# Changing a nanobody against a DUF952 protein

The target is a DUF952 domain-containing protein from Hirschia.

Target sequence: MIVGQNVIMENRLLFKILDATAWQAAIAGELVQAPVDIADGYVHFSTAFQVQETLDKWFQGEEEAVLIAFDANAFGDQLKWEVSRGNDKFPHVYGEVRANQAIKVWYMDIGPSGAPQAPDDALKFELPE

Starting nanobody, numbered sequentially along its chain: QVQLQESGGGLVQAGGSLRLSCAASGNLDSIQFQGWYRQAPGKERELVAGIGSGGTTTYADSVKGRFTISRDNAKNTVYLQMNSLKPEDTAVYYCAVFIVSRGTHRSINLYWGQGTQVTVSS

A model of the two together, with the target as the first chain:
């Protein structure tokens, strides 16, 4: 695991987890957001390292979930890294997120934990540049 | 893999009309979205109009009643008829096509045109 300089300074890729219905709504012009985002007042993201734990904890049995990659630089000052579960910092966006900002989307199959499994391709994905 | 050919932009007086077209070609297995976004200087790119996989159309509130999107399925081409144009419609207009592809994992790829300038003068 690379935790040092590159992960902290180079968390360029942020991942959003949505069910497919929420993604379809976003394509149709609504915001990229989940019910927890509405409740909390900011959009929850994960780093590649954080994705699977989030899926395991909150997405049990979700057969229609998608994993969506975003460029952290698109969010500017709206992006905050805030302590949440396990004393880890998580990326939170205090602002609107829209489908056109997505870089790529993956459908996920249910894995051994009973939650969706993040595809290896997604976790290894690097920004085109 | 996917090519987008945009046309129809230009300069027009307020109240005038333009028609944009975007032809998509290449590997178009399953189109999830075809449509138009626009970006004015200093602003974020925004959805203008689009057609989903089931044929459902969507429009930004700012263009409803003035713009009409249509699709020629045989040509995989979408058209945006822009009537009653306002200076506020001035922007670079981007064709967008989002396609579900198969591979190791099913995914959605977002393809963007190069953009065409629309300028509406007072």
């Amino acid at each position: 695991m690379i935790v040092g300089q590159n992960v902290i300074m180079e968390n360029r890729l942020l991942f959003k987890i949505l069910d497919a219905t929420a993604w379809q709504a976003a394509i149709a012009g609504e915001l990229v957001q989940a019910p927890v985002d509405i409740a909390d007042g900011y959009v929850h993201f994960s780093t590649a390292f954080q994705v699977q734990e989030t899926l395991d904890k909150w997405f049990q049995g979700e057969e229609e979930a998608v994993l969506i990659a975003f460029d952290a630089n698109a969010f500017g000052d709206q992006l905050k890294w805030e302590v949440s579960r396990g004393n880890d910092k998580f990326p939170h966006v205090y602002g609107e997120v829209r489908a056109n900002q997505a870089i790529k989307v993956w459908y996920m199959d249910i894995g051994p934990s009973g939650a969706p499994q993040a595809p290896d391709d997604a976790l290894k994905f690097e920004l085109p540049e | 893999q996917v090519q987008l050919q945009e046309s129809g932009g230009g300069l027009v007086q307020a109240g005038g009309s333009l028609r944009l077209s975007c032809a998509a070609s290449g590997n178009l297995d399953s189109i999830q979205f075809q449509g138009w976004y626009r970006q004015a200087p200093g602003k974020e790119r925004e959805l203008v109009a689009g057609i989903g996989s089931g044929g459902t159309t969507t429009y930004a509130d700012s263009v409803k009643g003035r713009f009409t999107i249509s699709r020629d399925n045989a040509k995989n081409t979408v058209y945006l008829q822009m009537n009653s144009l306002k200076p506020e419609d001035t922007a670079v207009y981007y064709c967008a096509v989002f396609i579900v592809s198969r591979g190791t994992h099913r995914s959605i790829n977002l393809y963007w045109g190069q953009g065409t300038q629309v300028t509406v003068s007072s």

All structures and binding effects described here are computed predictions, not measurements.

## Serine 30 to asparagine

Problem: Predict the direction in which changing the binder's serine 30 to asparagine shifts affinity.

Solution: Downward; predicted affinity drops sharply. Ser30, in CDR1, has no steady contact with the target, yet the variant has no reliable bound structure. The contacts do not explain the loss.

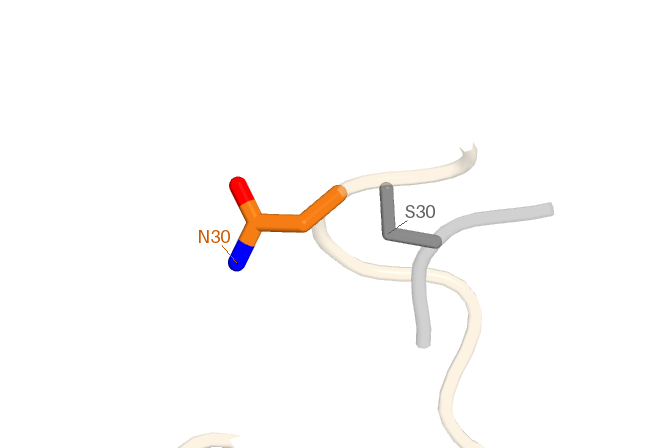
Serine 30 to asparagine, with the old side chain gray and the new one orange; target residues, blue in close-ups, are too distant to appear. The close-ups each come from a single predicted structure, whose polar contacts are dashed; the discussion ignores those that don't recur across predictions.

## Threonine 104 to serine, isoleucine 108 to leucine

Problem: Do threonine 104 to serine and isoleucine 108 to leucine weaken or strengthen the binder's grip?

Solution: They greatly weaken the predicted grip. In CDR3, Thr104 only grazes target Asp121, while Ile108 packs against target Trp23, Val105 and Tyr107 and pairs backbones with Val105. The variant cannot be placed confidently. Altered branching at 108 may be responsible, but neither change is tested alone.

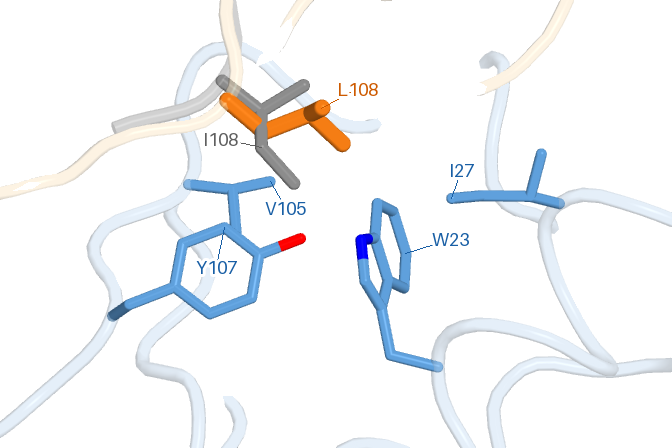
Isoleucine 108 to leucine, with target Trp23, Ile27, Val105 and Tyr107.

## Arginine 106 to tyrosine, isoleucine 108 to valine

Problem: Is the variant with arginine 106 to tyrosine and isoleucine 108 to valine going to bind worse?

Solution: Yes, far worse in the prediction. Binder Arg106 and Ile108 lie along a target strand, making backbone hydrogen bonds to its Tyr107 and Val105. No convincing complex emerges, and either new side chain might disturb that pairing.

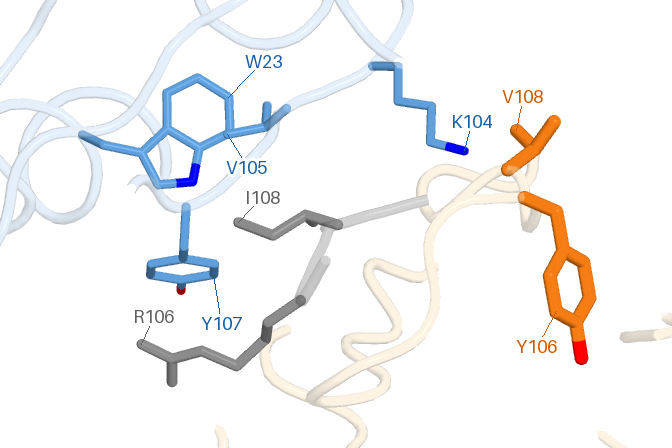
Arginine 106 to tyrosine and isoleucine 108 to valine, overlaid on the earlier pose, with target Trp23, Lys104, Val105 and Tyr107.

## Glutamine 32 to leucine

Problem: Can the glutamine 32 to leucine variant out-bind the best design so far?

Solution: No, it is predicted to fall far short. Gln32, in CDR1, hydrogen-bonds to target Trp23 and Tyr107 and rests against Ile27. Leucine keeps only the Ile27 contact, so losing the polar amide probably hurts in this setting.

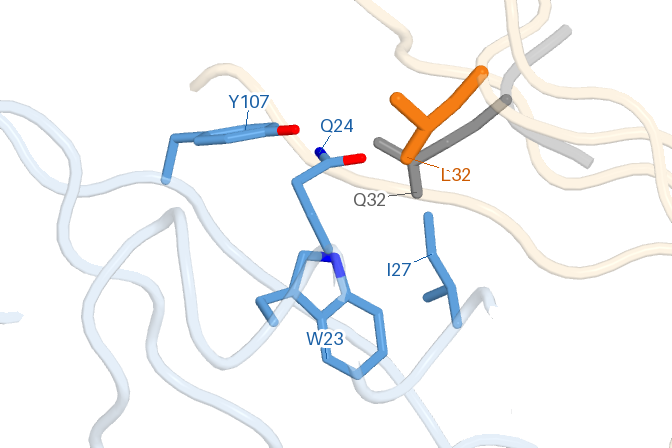
Glutamine 32 to leucine, with target Trp23, Gln24, Ile27 and Tyr107.

## Glutamine 32 to aspartate, leucine 110 to arginine

Problem: Which way do glutamine 32 to aspartate and leucine 110 to arginine shift affinity?

Solution: Steeply downward, by prediction. Charges replace Gln32, beside target Trp23, Ile27 and Tyr107, and CDR3's Leu110, against target Ala102. No dependable binding arrangement remains, perhaps because one or both charges suit these largely nonpolar neighbors poorly.

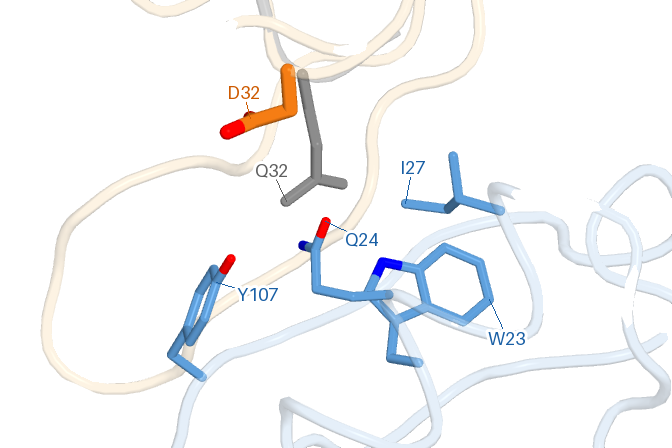
Glutamine 32 to aspartate, overlaid on the earlier pose, with target Trp23, Gln24, Ile27 and Tyr107.

## Leucine 110 to isoleucine

Problem: Does leucine 110 to isoleucine weaken or strengthen the grip?

Solution: It weakens the modelled grip. Both isomers touch target Ala102, and binder Phe98 even gains contact with target Trp23, so the contacts leave the decline unexplained.

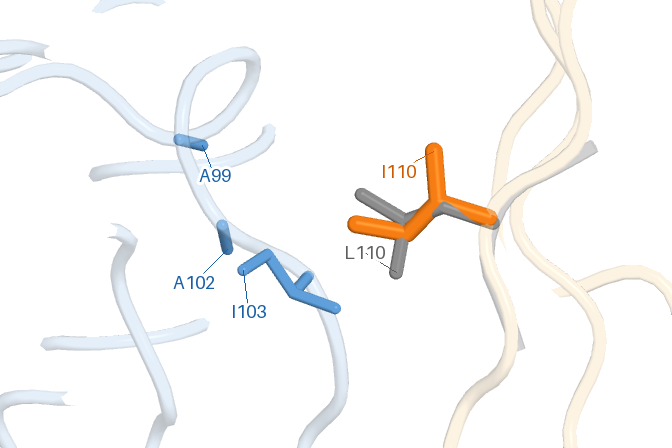
Leucine 110 to isoleucine, with target Ala99, Ala102 and Ile103.

## Asparagine 109 to aspartate

Problem: Is the asparagine 109 to aspartate variant going to bind worse?

Solution: No, it is predicted to bind better. Asn109, in CDR3, merely brushes Lys104 on the target strand. Aspartate is similar in size but negatively charged, and its salt bridge with that lysine likely explains the gain. This change is carried forward.

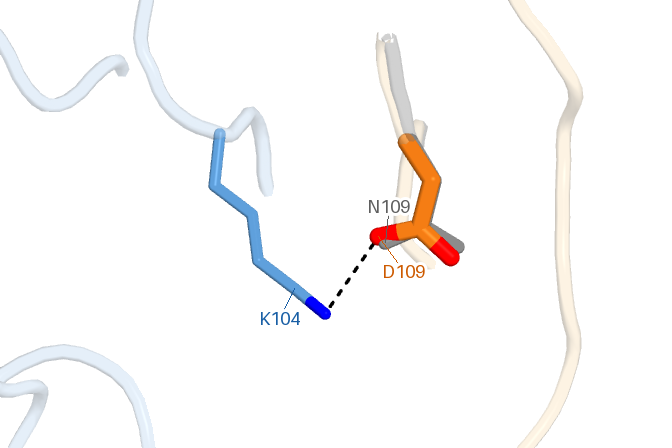
Asparagine 109 to aspartate, with target Lys104.

## Phenylalanine 98 to methionine

Problem: Can the phenylalanine 98 to methionine variant out-bind the best design so far?

Solution: No, its computed binding is far weaker. Phe98, in CDR3, leans on Ile27 in a target helix. With methionine the binder's placement becomes uncertain, suggesting that a flexible chain cannot stand in for the broad, rigid ring.

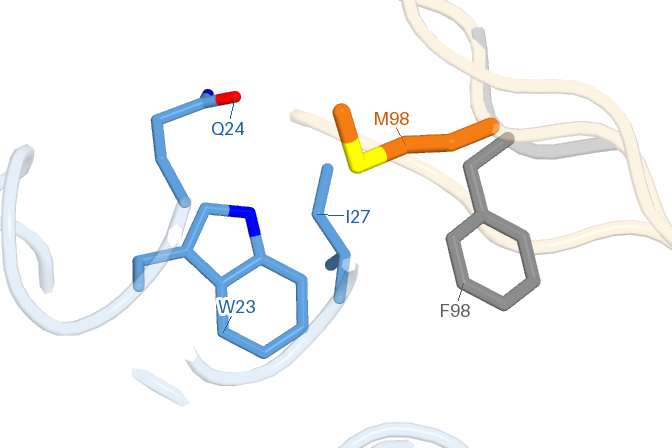
Phenylalanine 98 to methionine, overlaid on the earlier pose, with target Trp23, Gln24 and Ile27.

## Glycine 52 to phenylalanine, valine 100 to isoleucine

Problem: Predict how glycine 52 to phenylalanine and valine 100 to isoleucine shift affinity.

Solution: Upward; expected affinity rises. Gly52, in CDR2, makes no lasting contact, whereas phenylalanine covers Gln24, Ile27 and Ala28 of the target helix. In CDR3, Val100 touches target Tyr107, but isoleucine has no steady partner. Binder Phe33 regains its packing against target Ile27, and binder Thr58 its hydrogen bond to target Ala28. The added ring plausibly helps, though its effect is not isolated. Both changes are carried forward.

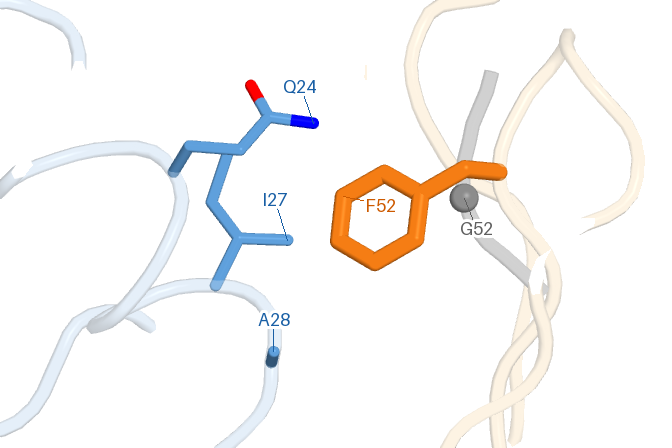
Glycine 52 to phenylalanine, with target Gln24, Ile27 and Ala28.

## Threonine 58 to isoleucine

Problem: Would you expect threonine 58 to isoleucine to weaken or strengthen the grip?

Solution: It weakens the predicted grip. Thr58, in CDR2, packs against target Ala28 and hydrogen-bonds to its backbone. Isoleucine preserves the packing but loses the bond, and binder Phe52 loses contact with target Gln24. The hydroxyl probably matters here.

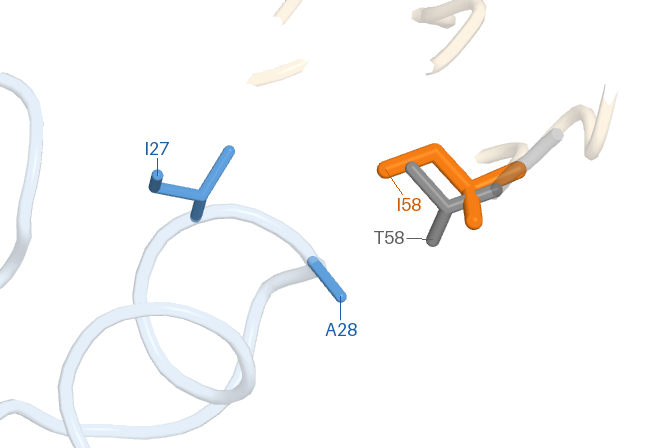
Threonine 58 to isoleucine, with target Ile27 and Ala28.

## Glutamine 32 to leucine, leucine 110 to isoleucine

Problem: Is the variant combining glutamine 32 to leucine and leucine 110 to isoleucine going to bind worse?

Solution: No, predicted binding improves. Gln32 by now hydrogen-bonds only to target Tyr107, and leucine just skims that residue, Gln24 and Ile27. Ile110 keeps the contact with target Ala102. The backbone of binder Arg45 gains a hydrogen bond to target Asn100, and binder Phe98 reaches target Trp23.

Each change alone hurts the starting design, so their value seems to depend on each other or on the intervening changes. Both are carried forward.

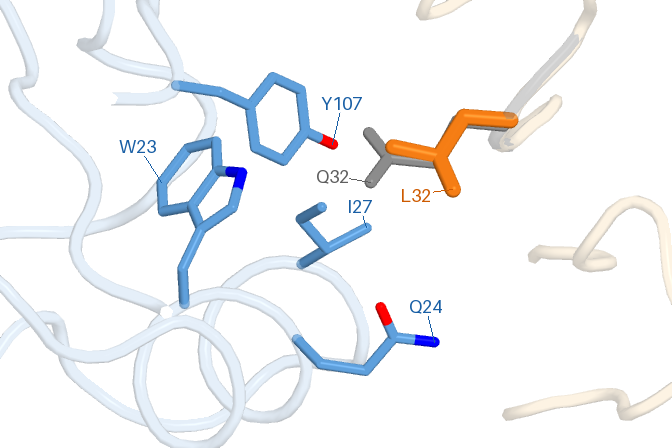
Glutamine 32 to leucine, with target Trp23, Gln24, Ile27 and Tyr107.

## Aspartate 109 to tyrosine

Problem: Can the aspartate 109 to tyrosine variant out-bind the best design so far?

Solution: No, it falls far short in the prediction. A bulky, neutral ring replaces the carboxylate paired with target Lys104, and no trustworthy complex results. Losing the salt bridge is a likely cause.

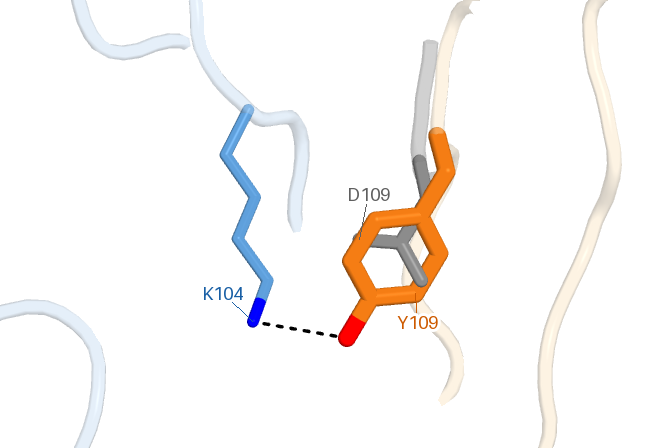
Aspartate 109 to tyrosine, with target Lys104.

## Phenylalanine 33 to leucine, aspartate 109 to serine

Problem: In which direction do phenylalanine 33 to leucine and aspartate 109 to serine move affinity?

Solution: Downward; computed affinity drops heavily. Phe33, in CDR1, packs against target Ile27, which Leu33 scarcely reaches. Ser109 trades the salt bridge with target Lys104 for a hydrogen bond. Binder Leu32 settles against Ile27, but binder Arg45, Phe52 and Phe98 lose target Asn100, Gln24 and Trp23, respectively. The missing ring and the missing charge may both contribute.

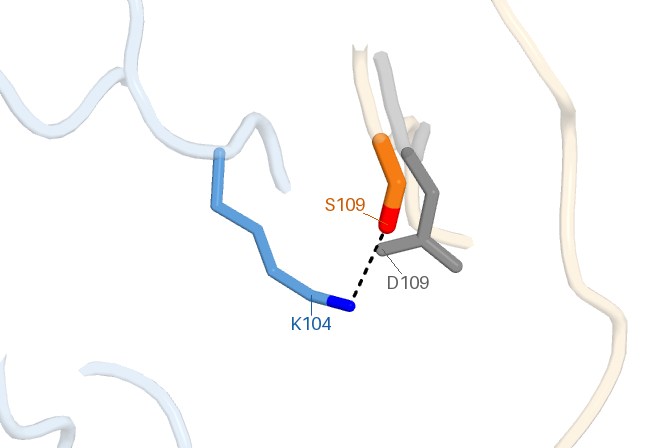
Aspartate 109 to serine, with target Lys104.

## Phenylalanine 33 to arginine, phenylalanine 52 to isoleucine

Problem: Do phenylalanine 33 to arginine and phenylalanine 52 to isoleucine weaken or strengthen the grip?

Solution: They severely weaken the modelled grip. Both rings meet target Ile27, and Phe52 also covers target Gln24 and Ala28. The variant has no clear docking position, possibly because it brings charge to a nonpolar patch while covering less of it.

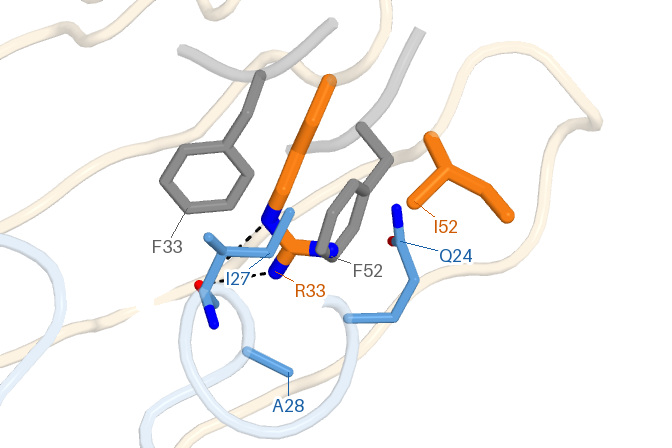
Phenylalanine 33 to arginine and phenylalanine 52 to isoleucine, with target Gln24, Ile27 and Ala28.

## Histidine 105 to leucine, isoleucine 110 to leucine

Problem: Will the variant with histidine 105 to leucine and isoleucine 110 to leucine bind worse?

Solution: Yes, much worse, by prediction. His105, in CDR3, rests on target Pro119 and hydrogen-bonds to Asp121; leucine keeps only the proline contact. Leu110 loosens the packing against target Ala102. Binder Arg45 and Phe98 also lose target Asn100 and Trp23, respectively. Either change could drive the decline.

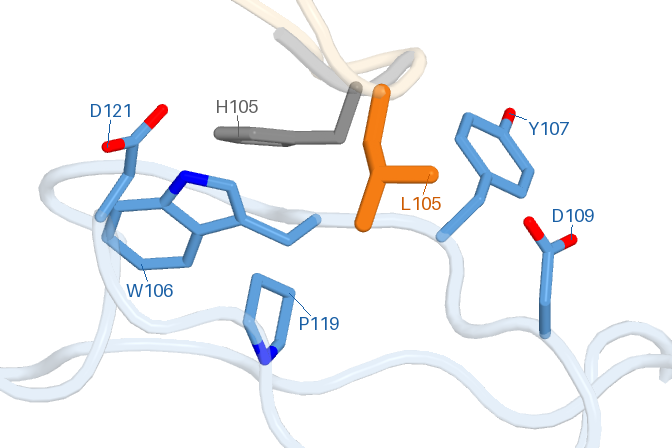
Histidine 105 to leucine, with target Trp106, Tyr107, Pro119 and Asp121.

## Phenylalanine 33 to methionine, serine 107 to tyrosine

Problem: Can the variant with phenylalanine 33 to methionine and serine 107 to tyrosine out-bind the best design so far?

Solution: No, expected binding is far weaker. In CDR3, Ser107 touches target Trp106, and tyrosine adds target Lys104. Met33, however, hardly meets target Ile27, though binder Leu32 now packs there. Binder Arg45, Phe52 and His105 lose target Asn100, Gln24 and Asp121, respectively. Removing Phe33 is again a possible cause, but so is the tyrosine's bulk.

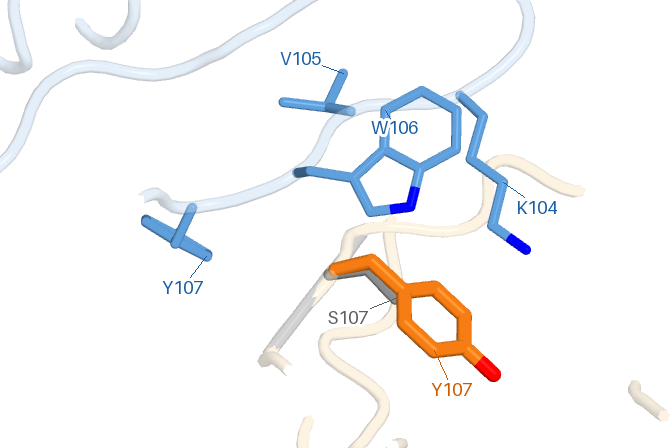
Serine 107 to tyrosine, with target Lys104, Val105, Trp106 and Tyr107.

## Histidine 105 to valine, isoleucine 108 to valine

Problem: Predict which way histidine 105 to valine and isoleucine 108 to valine shift affinity.

Solution: Neither way; predicted affinity is about unchanged. Valine at binder position 105 loses the bond to target Asp121 but keeps Pro119 and adds Trp106. Binder Val108 loses target Trp23 while retaining its strand contacts, and binder Arg45 loses its bond to target Asn100. The new packing may offset these losses. Neither change is kept.

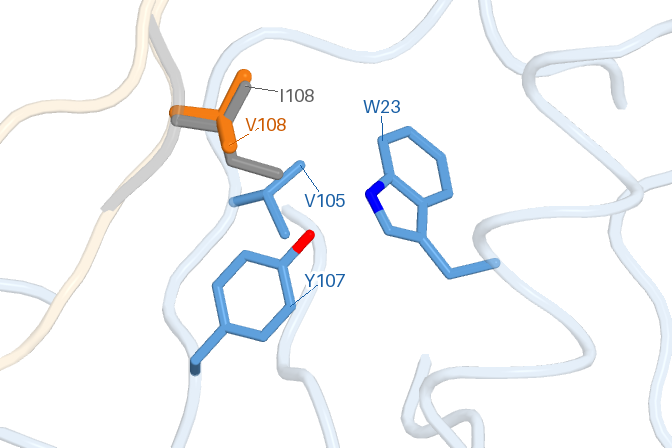
Isoleucine 108 to valine, with target Trp23, Val105 and Tyr107.

## Leucine 32 to valine, isoleucine 110 to valine

Problem: Do leucine 32 to valine and isoleucine 110 to valine weaken or strengthen the grip?

Solution: They greatly weaken the computed grip. Leu32 lightly touches target Gln24, Ile27 and Tyr107, and Ile110 sits against target Ala102. With valines, no reliable complex appears; one or both may be too short.

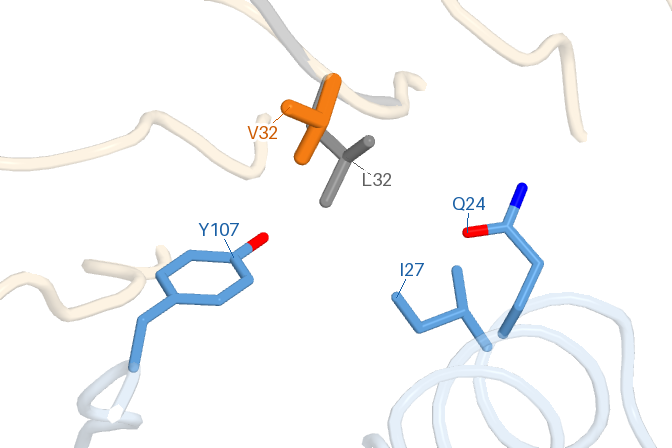
Leucine 32 to valine, overlaid on the earlier pose, with target Gln24, Ile27 and Tyr107.

## The resulting design and what the target wants

The best design overall carries glutamine 32 to leucine, glycine 52 to phenylalanine, valine 100 to isoleucine, asparagine 109 to aspartate and leucine 110 to isoleucine. It is predicted to bind far better than the start, with a confidently modelled interface.

Final sequence: QVQLQESGGGLVQAGGSLRLSCAASGNLDSILFQGWYRQAPGKERELVAGIFSGGTTTYADSVKGRFTISRDNAKNTVYLQMNSLKPEDTAVYYCAVFIISRGTHRSIDIYWGQGTQVTVSS

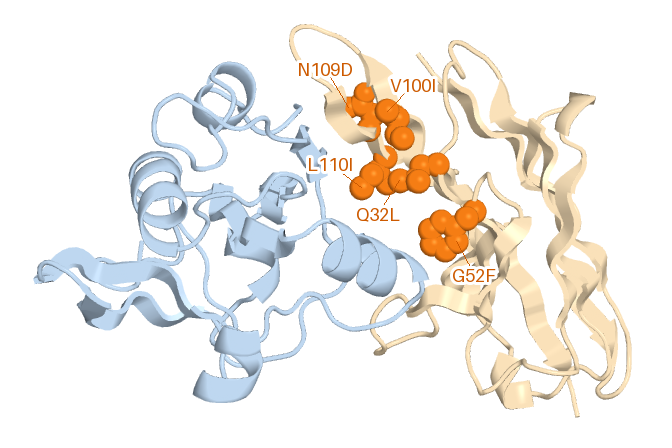
The final complex, with the target pale blue, the binder pale orange and side chains that differ from the start as orange spheres.

Against the target helix from Trp23 to Ala28, the predictions favor phenylalanines at binder positions 33, 52 and 98, plus a hydrogen-bonding threonine at 58. Of the rings, only Phe98 is tested alone.

Along the target strand from Lys104 to Tyr107, they favor backbone pairing through binder positions 106 and 108, a small serine at 107, isoleucine or possibly valine at 108, and a negative charge at 109 facing the lysine. Binder His105 meets target Pro119 and Asp121, while the framework's Tyr37, Arg45 and Trp112 gather around target Asn100. Binder Leu32 and Ile110 are favored as a pair in the improved design, although each alone hurts the start.

The predictions argue against removing the rings, the hydroxyl at 58 or the charge at 109. They also disfavor the variants that bring charges to binder positions 32, 33 or 110, or that shorten 32 and 110 together.